Editing a minibinder against a Carnobacterium tail assembly chaperone

A tyrosine marks one helix of the binding site on this Carnobacterium tail assembly chaperone, with methionine, isoleucine and several charged residues close by. Other helices and a polar loop complete the site. All structures and outcomes here were computed, and none was measured.

Target sequence (possibly one domain of the protein): MLELNTGSKTFEVKFNLKALMKVNSEFSNIENGKSNDDGASVAYVQLLTGNDKTLVDVIKLCANPKVSESEVEQAIENYVEGNSDNEEAYKEFFNLIIEEFKNSRFFGKKAKDIQAQMTKQKEMILAQDPQTEKSKEKLDSMEYILTLMKQEK

Starting binder, 94 residues: DDDDDRRRRRLRRIQLFVQLFFFVLRVESLMEKAASGDDDAESEAQSLIGYVEDFIANLSSRASSAEVAEEFKEDAEEILERLYSLLALIRALA

The predicted pose of the binder on its target:
Amino acid sequence: MLELNTGSKTFEVKFNLKALMKVNSEFSNIENGKSNDDGASVAYVQLLTGNDKTLVDVIKLCANPKVSESEVEQAIENYVEGNSDNEEAYKEFFNLIIEEFKNSRFFGKKAKDIQAQMTKQKEMILAQDPQTEKSKEKLDSMEYILTLMKQEK
Amino acid sequence: DDDDDRRRRRLRRIQLFVQLFFFVLRVESLMEKAASGDDDAESEAQSLIGYVEDFIANLSSRASSAEVAEEFKEDAEEILERLYSLLALIRALA
Repeated sequence: MLELNTGSKTFEVKFNLKALMKVNSEFSNIENGKSNDDGASVAYVQLLTGNDKTLVDVIKLCANPKVSESEVEQAIENYVEGNSDNEEAYKEFFNLIIEEFKNSRFFGKKAKDIQAQMTKQKEMILAQDPQTEKSKEKLDSMEYILTLMKQEK
Repeated sequence: DDDDDRRRRRLRRIQLFVQLFFFVLRVESLMEKAASGDDDAESEAQSLIGYVEDFIANLSSRASSAEVAEEFKEDAEEILERLYSLLALIRALA
């Protein structure tokens, strides 16, 4: 369980079923008014790649009680400032959120599913012949993301 | 500073290819529906055409900006090439 503090209030960051519905609503690709229901997977990959806006948005959507974007930003800043002698405090906070995502009964399956799908895509690219400079760059990018998915326990 | 710039460029490139990855997944799902004879495949293909065309227009506009880095233009051109290939595939299903 993760609690954050804005200085004037505290809130929990919970990756529960209600949060999953909010993340899917906010992050899913929407086609002609219909959701592709892929929002948790989109958010996961964006978190892994260090997207600061996604970090703030996901915390906001998982917050109980509800908080504003600026309150989430303040809470993150307070966490980092409270660990001012740790140069890696923000990176470690980012990883803390990713671990809560992965350990959730509701979000964790999405993380495993997208890892499997990206692995399959990597294998299909490796089967291409000949490999171009652009294919090598794409493969390196996918391998980097897959490494991030596997290293975080 | 040079290490920070290289890291930012790498992350931006990764984020562009991540978006392409999700489009590829959606096209694969559509192709599976079409192959199984799903009645919704044709209408979903038509909807996806519009969505991909809108993304292409947005990316093309961003890549044409005088203020964007040349590396972004190069990566955007590769993504656009792949998006046009995906679009041709989607149109064959509609």

The starting binder laid its first helix along the target, with Ile14 against the target's Tyr144 and Phe21 against its Ile114 and Met118. The second helix met the target's Asn29 and Glu31, and the third lay near its Lys134 and Glu137. Each candidate was made from the best design so far, the current lead, and compared with it.

1. Leu20 to Asp, together with Glu28 to Gln, gave much higher predicted affinity. On the first helix, Leu20 had only grazed the target's Lys138, whereas Asp20 formed a salt bridge with it. Position 28 stayed at the fringe of the target's Gln121 and Met124. The binder's Arg13 also paired with the target's Glu137, and Phe17 reached the target's Met142 and Ile145. The charge match at Lys138 was a plausible cause, though this candidate could not separate the edits. Both were carried forward.

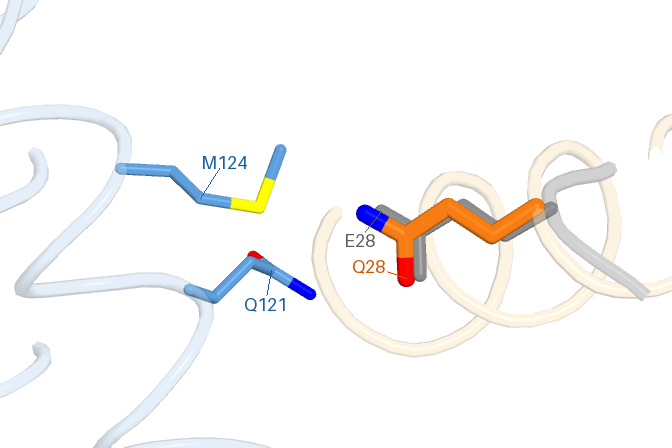
Glu28 to Gln beside the target's Gln121 and Met124, with the old side chain gray, the new one orange and target residues blue. Each close-up shows one of several predicted models, with close polar atoms joined by dashes; a bond that most other predictions lack is treated as absent in the text.

2. With Val18 changed to Ile, predicted affinity was far higher. Both side chains rested against the target's Val45, so the extra carbon may have filled that hydrophobic spot better. Elsewhere the binder's Arg26 gained a hydrogen bond to the target's Asn36, while Arg10 left the target's Tyr144 and Ile14 left its Ile145. These shifts hardly explained so large a gain. Ile18 joined the current lead.

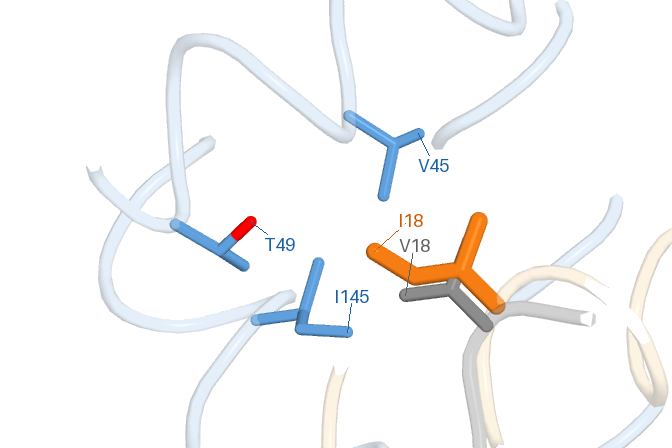
Val18 to Ile, with the target's Val45, Thr49 and Ile145.

3. Ile14 to Tyr produced higher predicted affinity. Ile14 had been touching the target's Thr49 and Tyr144, and the tyrosine covered Ser141 and Ile145 as well. A broad ring with a hydroxyl probably suited this partly polar patch spanning two target helices. The binder's Phe21 gained a backbone hydrogen bond to the target's Gln121, although Arg26 lost its hydrogen bond to Asn36. This candidate became the current lead.

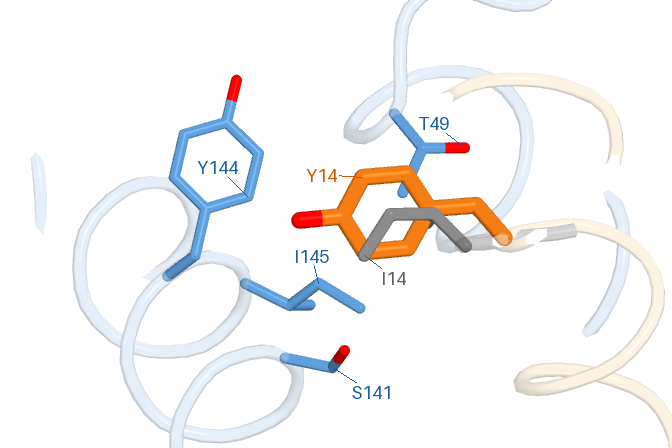
Ile14 to Tyr among the target's Thr49, Ser141, Tyr144 and Ile145.

4. Arg26 to Tyr left predicted affinity much lower. From the first helix, the arginine had lain against Glu31 and Asn36 in the target's loop and made a salt bridge with Glu31. Tyrosine still touched Glu31 but had no charge to pair with it, a likely part of the cost. The binder's Arg13 also lost its salt bridge to the target's Glu137. Arg26 stayed.

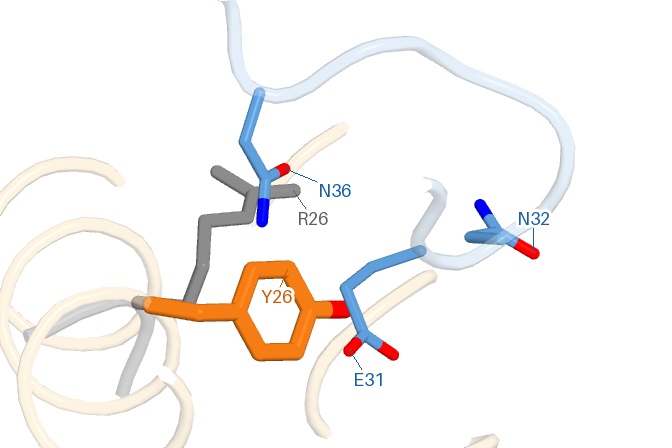
Arg26 to Tyr near the target's Glu31, Asn32 and Asn36.

5. When Phe21 became Leu, predicted affinity was far lower. The ring, midway along the first helix, had spanned the target's Ile114, Gln117, Met118 and Gln121. Leucine reached only Met118, and the backbone hydrogen bond to Gln121 disappeared. Being hydrophobic was apparently not enough here, as the patch seemed to need the ring's breadth. The edit was dropped.

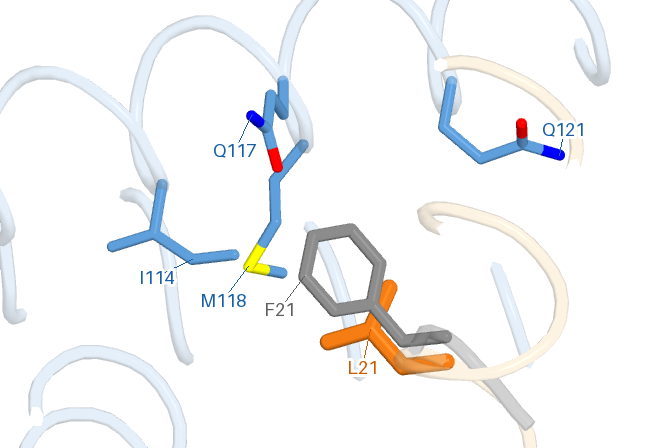
Phe21 to Leu, with the target's Ile114, Gln117, Met118 and Gln121.

6. Leu48 to His resulted in much lower predicted affinity. This second-helix leucine had leaned on the target's Glu31, which histidine scarcely reached. The neighbouring binder residues Glu44 and Ser47 also lost their holds on the target's Lys34 and Glu31, respectively. The more polar, rigid side chain may have unsettled how this helix met the loop. The current lead kept Leu48.

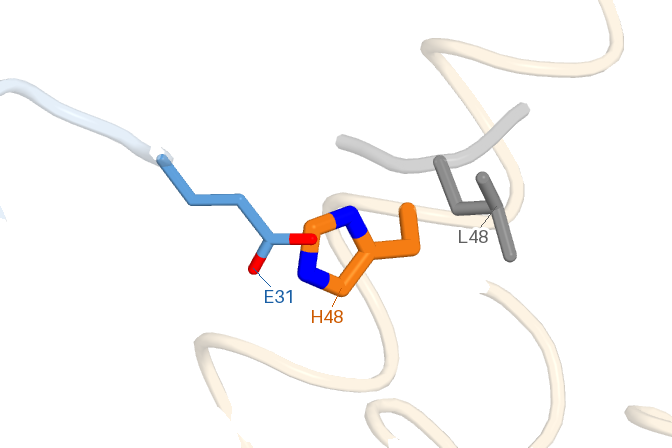
Leu48 to His beside the target's Glu31, with the old binder superimposed on the new pose.

7. After Gln19 was changed to Glu, predicted affinity was lower. The first-helix glutamine had hydrogen-bonded to the target's Asn29, but glutamate found no lasting partner. The binder's Tyr51 also left Asn29 and bonded to the backbone of the target's Ile30 instead. Glutamate lacks the amide's hydrogen bond donor and brings negative charge toward a loop that carries Glu31, and either could have hurt. Gln19 was retained.

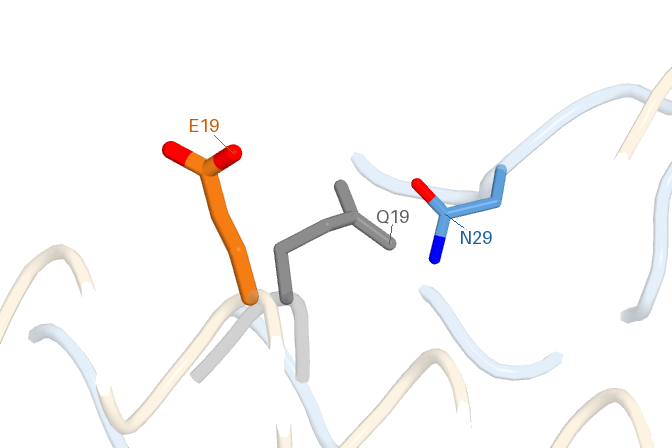
Gln19 to Glu near the target's Asn29.

8. Val24 to Thr and Glu74 to Gln together gave lower predicted affinity. On the first helix, threonine kept valine's contact with the target's Gln121, with a hydroxyl in place of a methyl. On the third, Glu74 had formed a salt bridge with the target's Lys134, which neutral glutamine only brushed. Losing that pair was the more visible change, but either edit could have been responsible. Neither was kept.

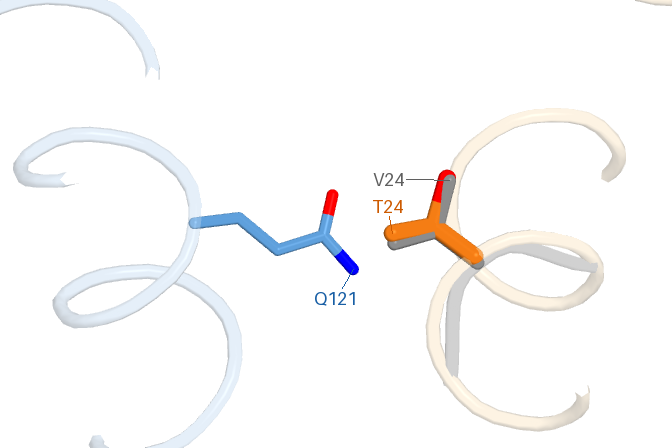
Val24 to Thr beside the target's Gln121.

9. With Leu11 changed to Arg and Tyr51 to Ala, predicted affinity was much lower. Leu11, early in the first helix, had nestled against the target's Gly50 and Asn51, where arginine made no stable contact. On the second helix, Tyr51 had hydrogen-bonded to the target's Asn29 and lain against Glu31, and alanine was too short to replace it. The binder's Arg7 also let go of the target's Gly50 and Asp52. With two regions disturbed, the loss could not be apportioned, and both edits were discarded.

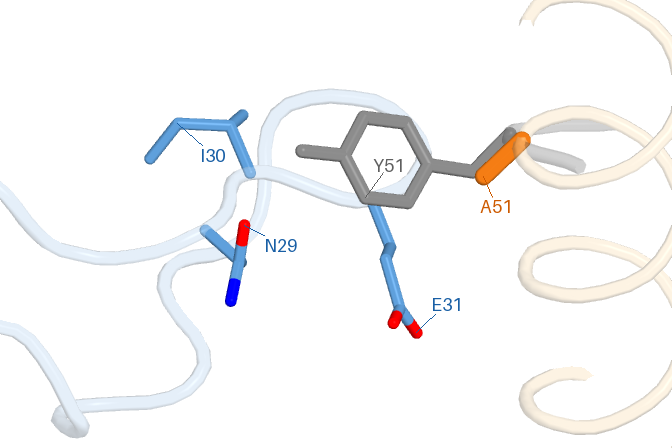
Tyr51 to Ala, with the target's Asn29, Ile30 and Glu31.

10. Tyr14 to Arg yielded lower predicted affinity. Arginine still met the target's Tyr144 but gave up Thr49, Ser141 and Ile145. Like the earlier isoleucine, it covered less of the patch than tyrosine did, suggesting that a broad ring served better than length or charge. Tyr14 remained.

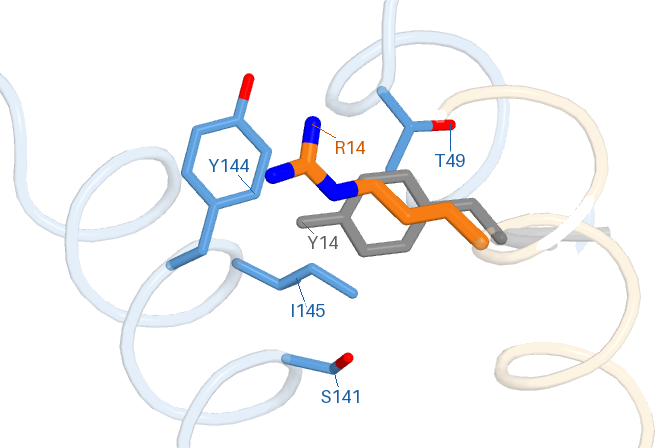
Tyr14 to Arg among the target's Thr49, Ser141, Tyr144 and Ile145.

11. For Leu11 to Phe combined with Arg13 to His, predicted affinity was far lower. Phenylalanine touched the target's Asn51 but no longer Gly50, and the nearby binder residue Arg7 lost its bonds to the target's Gly50 and Asp52. His13 traded arginine's salt bridge with the target's Glu137 for a hydrogen bond to Ser141. A poorly fitting ring, a missing charge or both might have been the cause. The current lead was unchanged.

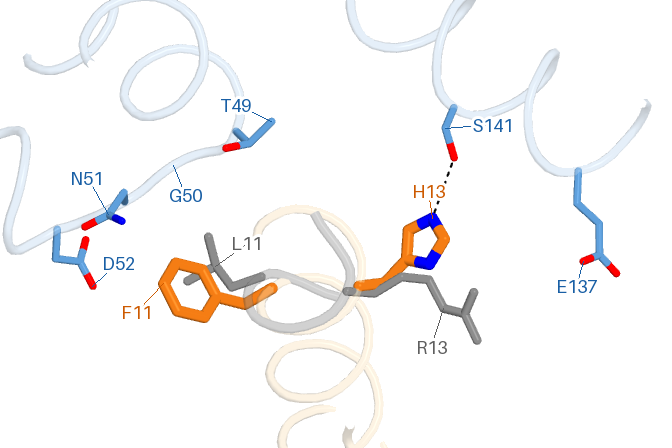
Leu11 to Phe and Arg13 to His, with the target's Thr49, Gly50, Asn51, Asp52, Glu137 and Ser141.

12. Arg10 to Phe came out with much lower predicted affinity. The complex could not be modelled with confidence, so nothing reliable could be said about where the ring sat. This first-helix arginine had no persistent target contact in the current lead, and contacts therefore did not explain the result. Arg10 stayed.

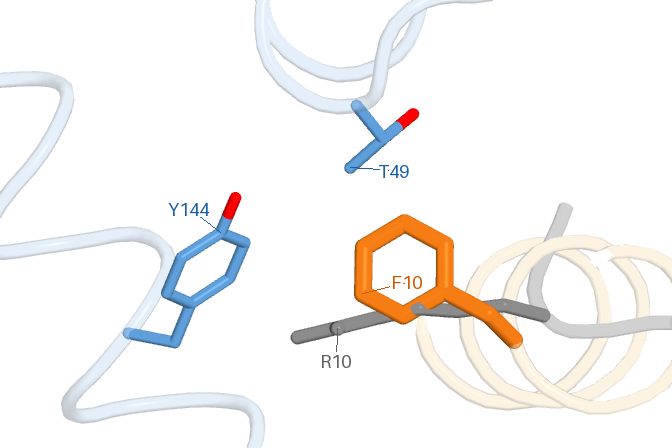
Arg10 to Phe, with the target's Thr49 and Tyr144.

13. Changing Leu11 to Met and Arg26 to Lys made predicted affinity much lower. Methionine shifted from the target's Gly50 and Asn51 to Thr49 and Gly50, and the binder's Arg7 again lost its hydrogen bond to the Gly50 backbone. Lysine kept the positive charge yet lost the salt bridge to the target's Glu31, merely skimming Ser35 and Asp38. Arginine's reach and flat, charged tip may matter there, though the paired edit left that uncertain. Neither was adopted.

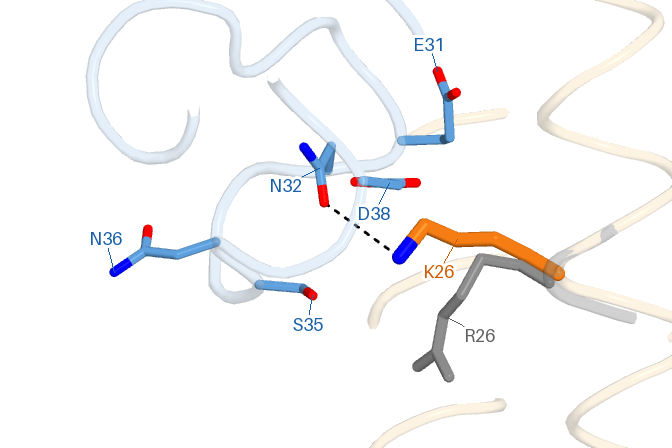
Arg26 to Lys near the target's Glu31, Asn32, Ser35, Asn36 and Asp38.

14. Once Asp75 was replaced by Gly, predicted affinity was far lower. The third-helix aspartate had made a salt bridge with the target's Lys134, and glycine held no contact. The binder's Gln19, Glu44 and Ser47 also lost their contacts with the target's loop. Since glycine tends to destabilize helices, the damage may have extended beyond one charge pair. The current lead kept Asp75.

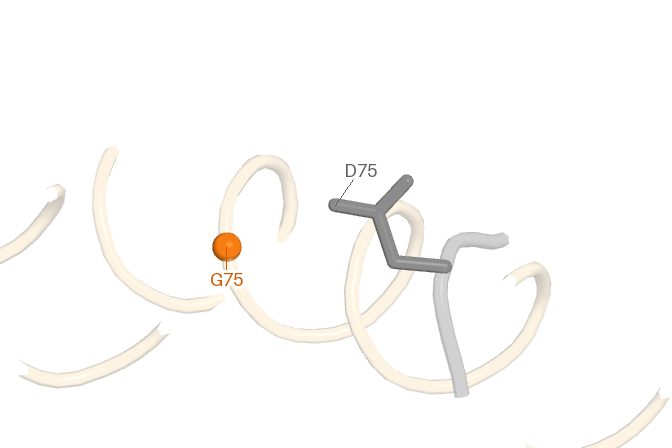
Asp75 to Gly, with the old binder superimposed on the new pose and no target residue near enough to draw.

15. Leu25 to Ile, paired with Asp75 to Asn, left predicted affinity about the same. On the first helix, isoleucine sat against the target's Gln117 as leucine had. Asn75 still touched the target's Lys134, without the salt bridge. Unless the edits offset each other, this suggested that position 75 needed a side chain more than a charge, perhaps because the binder's Glu74 also paired with Lys134. The edits were not carried forward.

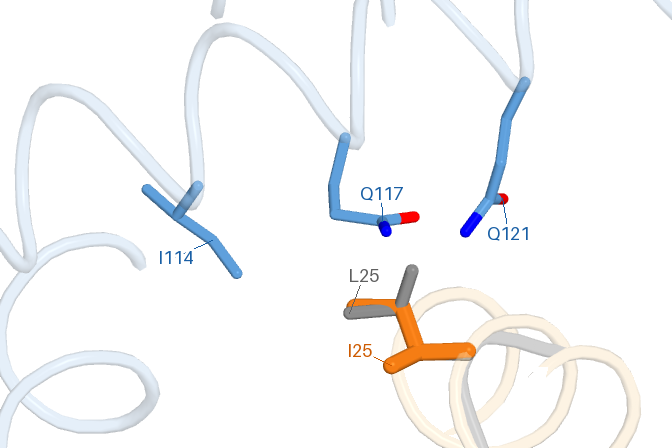
Leu25 to Ile, with the target's Ile114, Gln117 and Gln121.

16. Asp20 to Leu, which restored the starting residue, gave much lower predicted affinity. The salt bridge to the target's Lys138 vanished, and leucine formed no steady contact in its place. The binder's Glu74 also lost its pairing with the target's Lys134. Because this edit was made alone, it showed that Asp20 mattered in its own right and suggested that it had driven much of the first candidate's gain. Asp20 was kept.

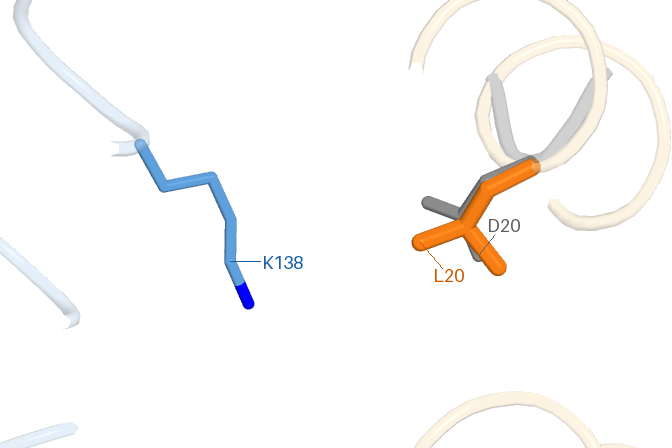
Asp20 to Leu beside the target's Lys138.

The best design overall was candidate 3, carrying Ile14 to Tyr, Val18 to Ile, Leu20 to Asp and Glu28 to Gln. Its predicted affinity was much higher than the starting binder's, and its interface was modelled with confidence.

Final sequence: DDDDDRRRRRLRRYQLFIQDFFFVLRVQSLMEKAASGDDDAESEAQSLIGYVEDFIANLSSRASSAEVAEEFKEDAEEILERLYSLLALIRALA

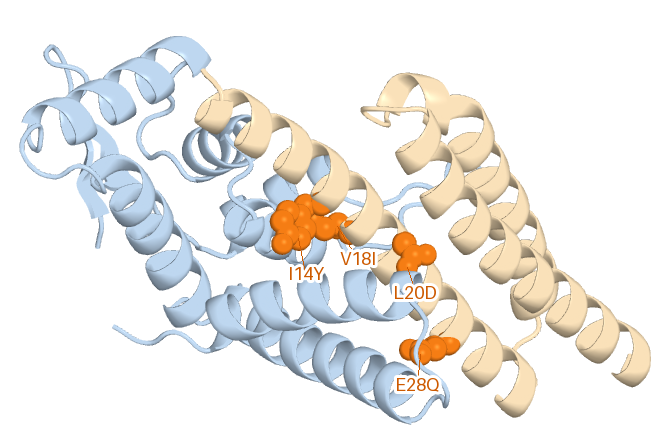
The whole final complex, with the target pale blue, the binder pale orange and side chains that differ from the start shown as orange spheres.

For this target, the predictions favored a first helix with broad rings and close hydrophobic packing: Tyr14 across the target's Thr49, Tyr144 and Ile145, Phe21 over its Ile114 and Met118, and Ile18 against its Val45. The binder's Phe17 and Phe22 added to that face but were never varied. Around it, the predictions favored matched polar partners, namely Asp20 for the target's Lys138, Arg26 for its Glu31 and the neutral amide of Gln19 for its Asn29, with Leu48 supporting the same loop. Leu11, Arg13, Val24, Tyr51 and Glu74 looked worth keeping, though each was changed only alongside another edit.

The predictions argued against giving up the rings at binder positions 14 and 21, removing the charge at 20 or 26, and adding a negative charge at 19. They also disfavored histidine at 48, glycine at 75 and phenylalanine at 10, even though the arginine it replaced made no steady contact with the target.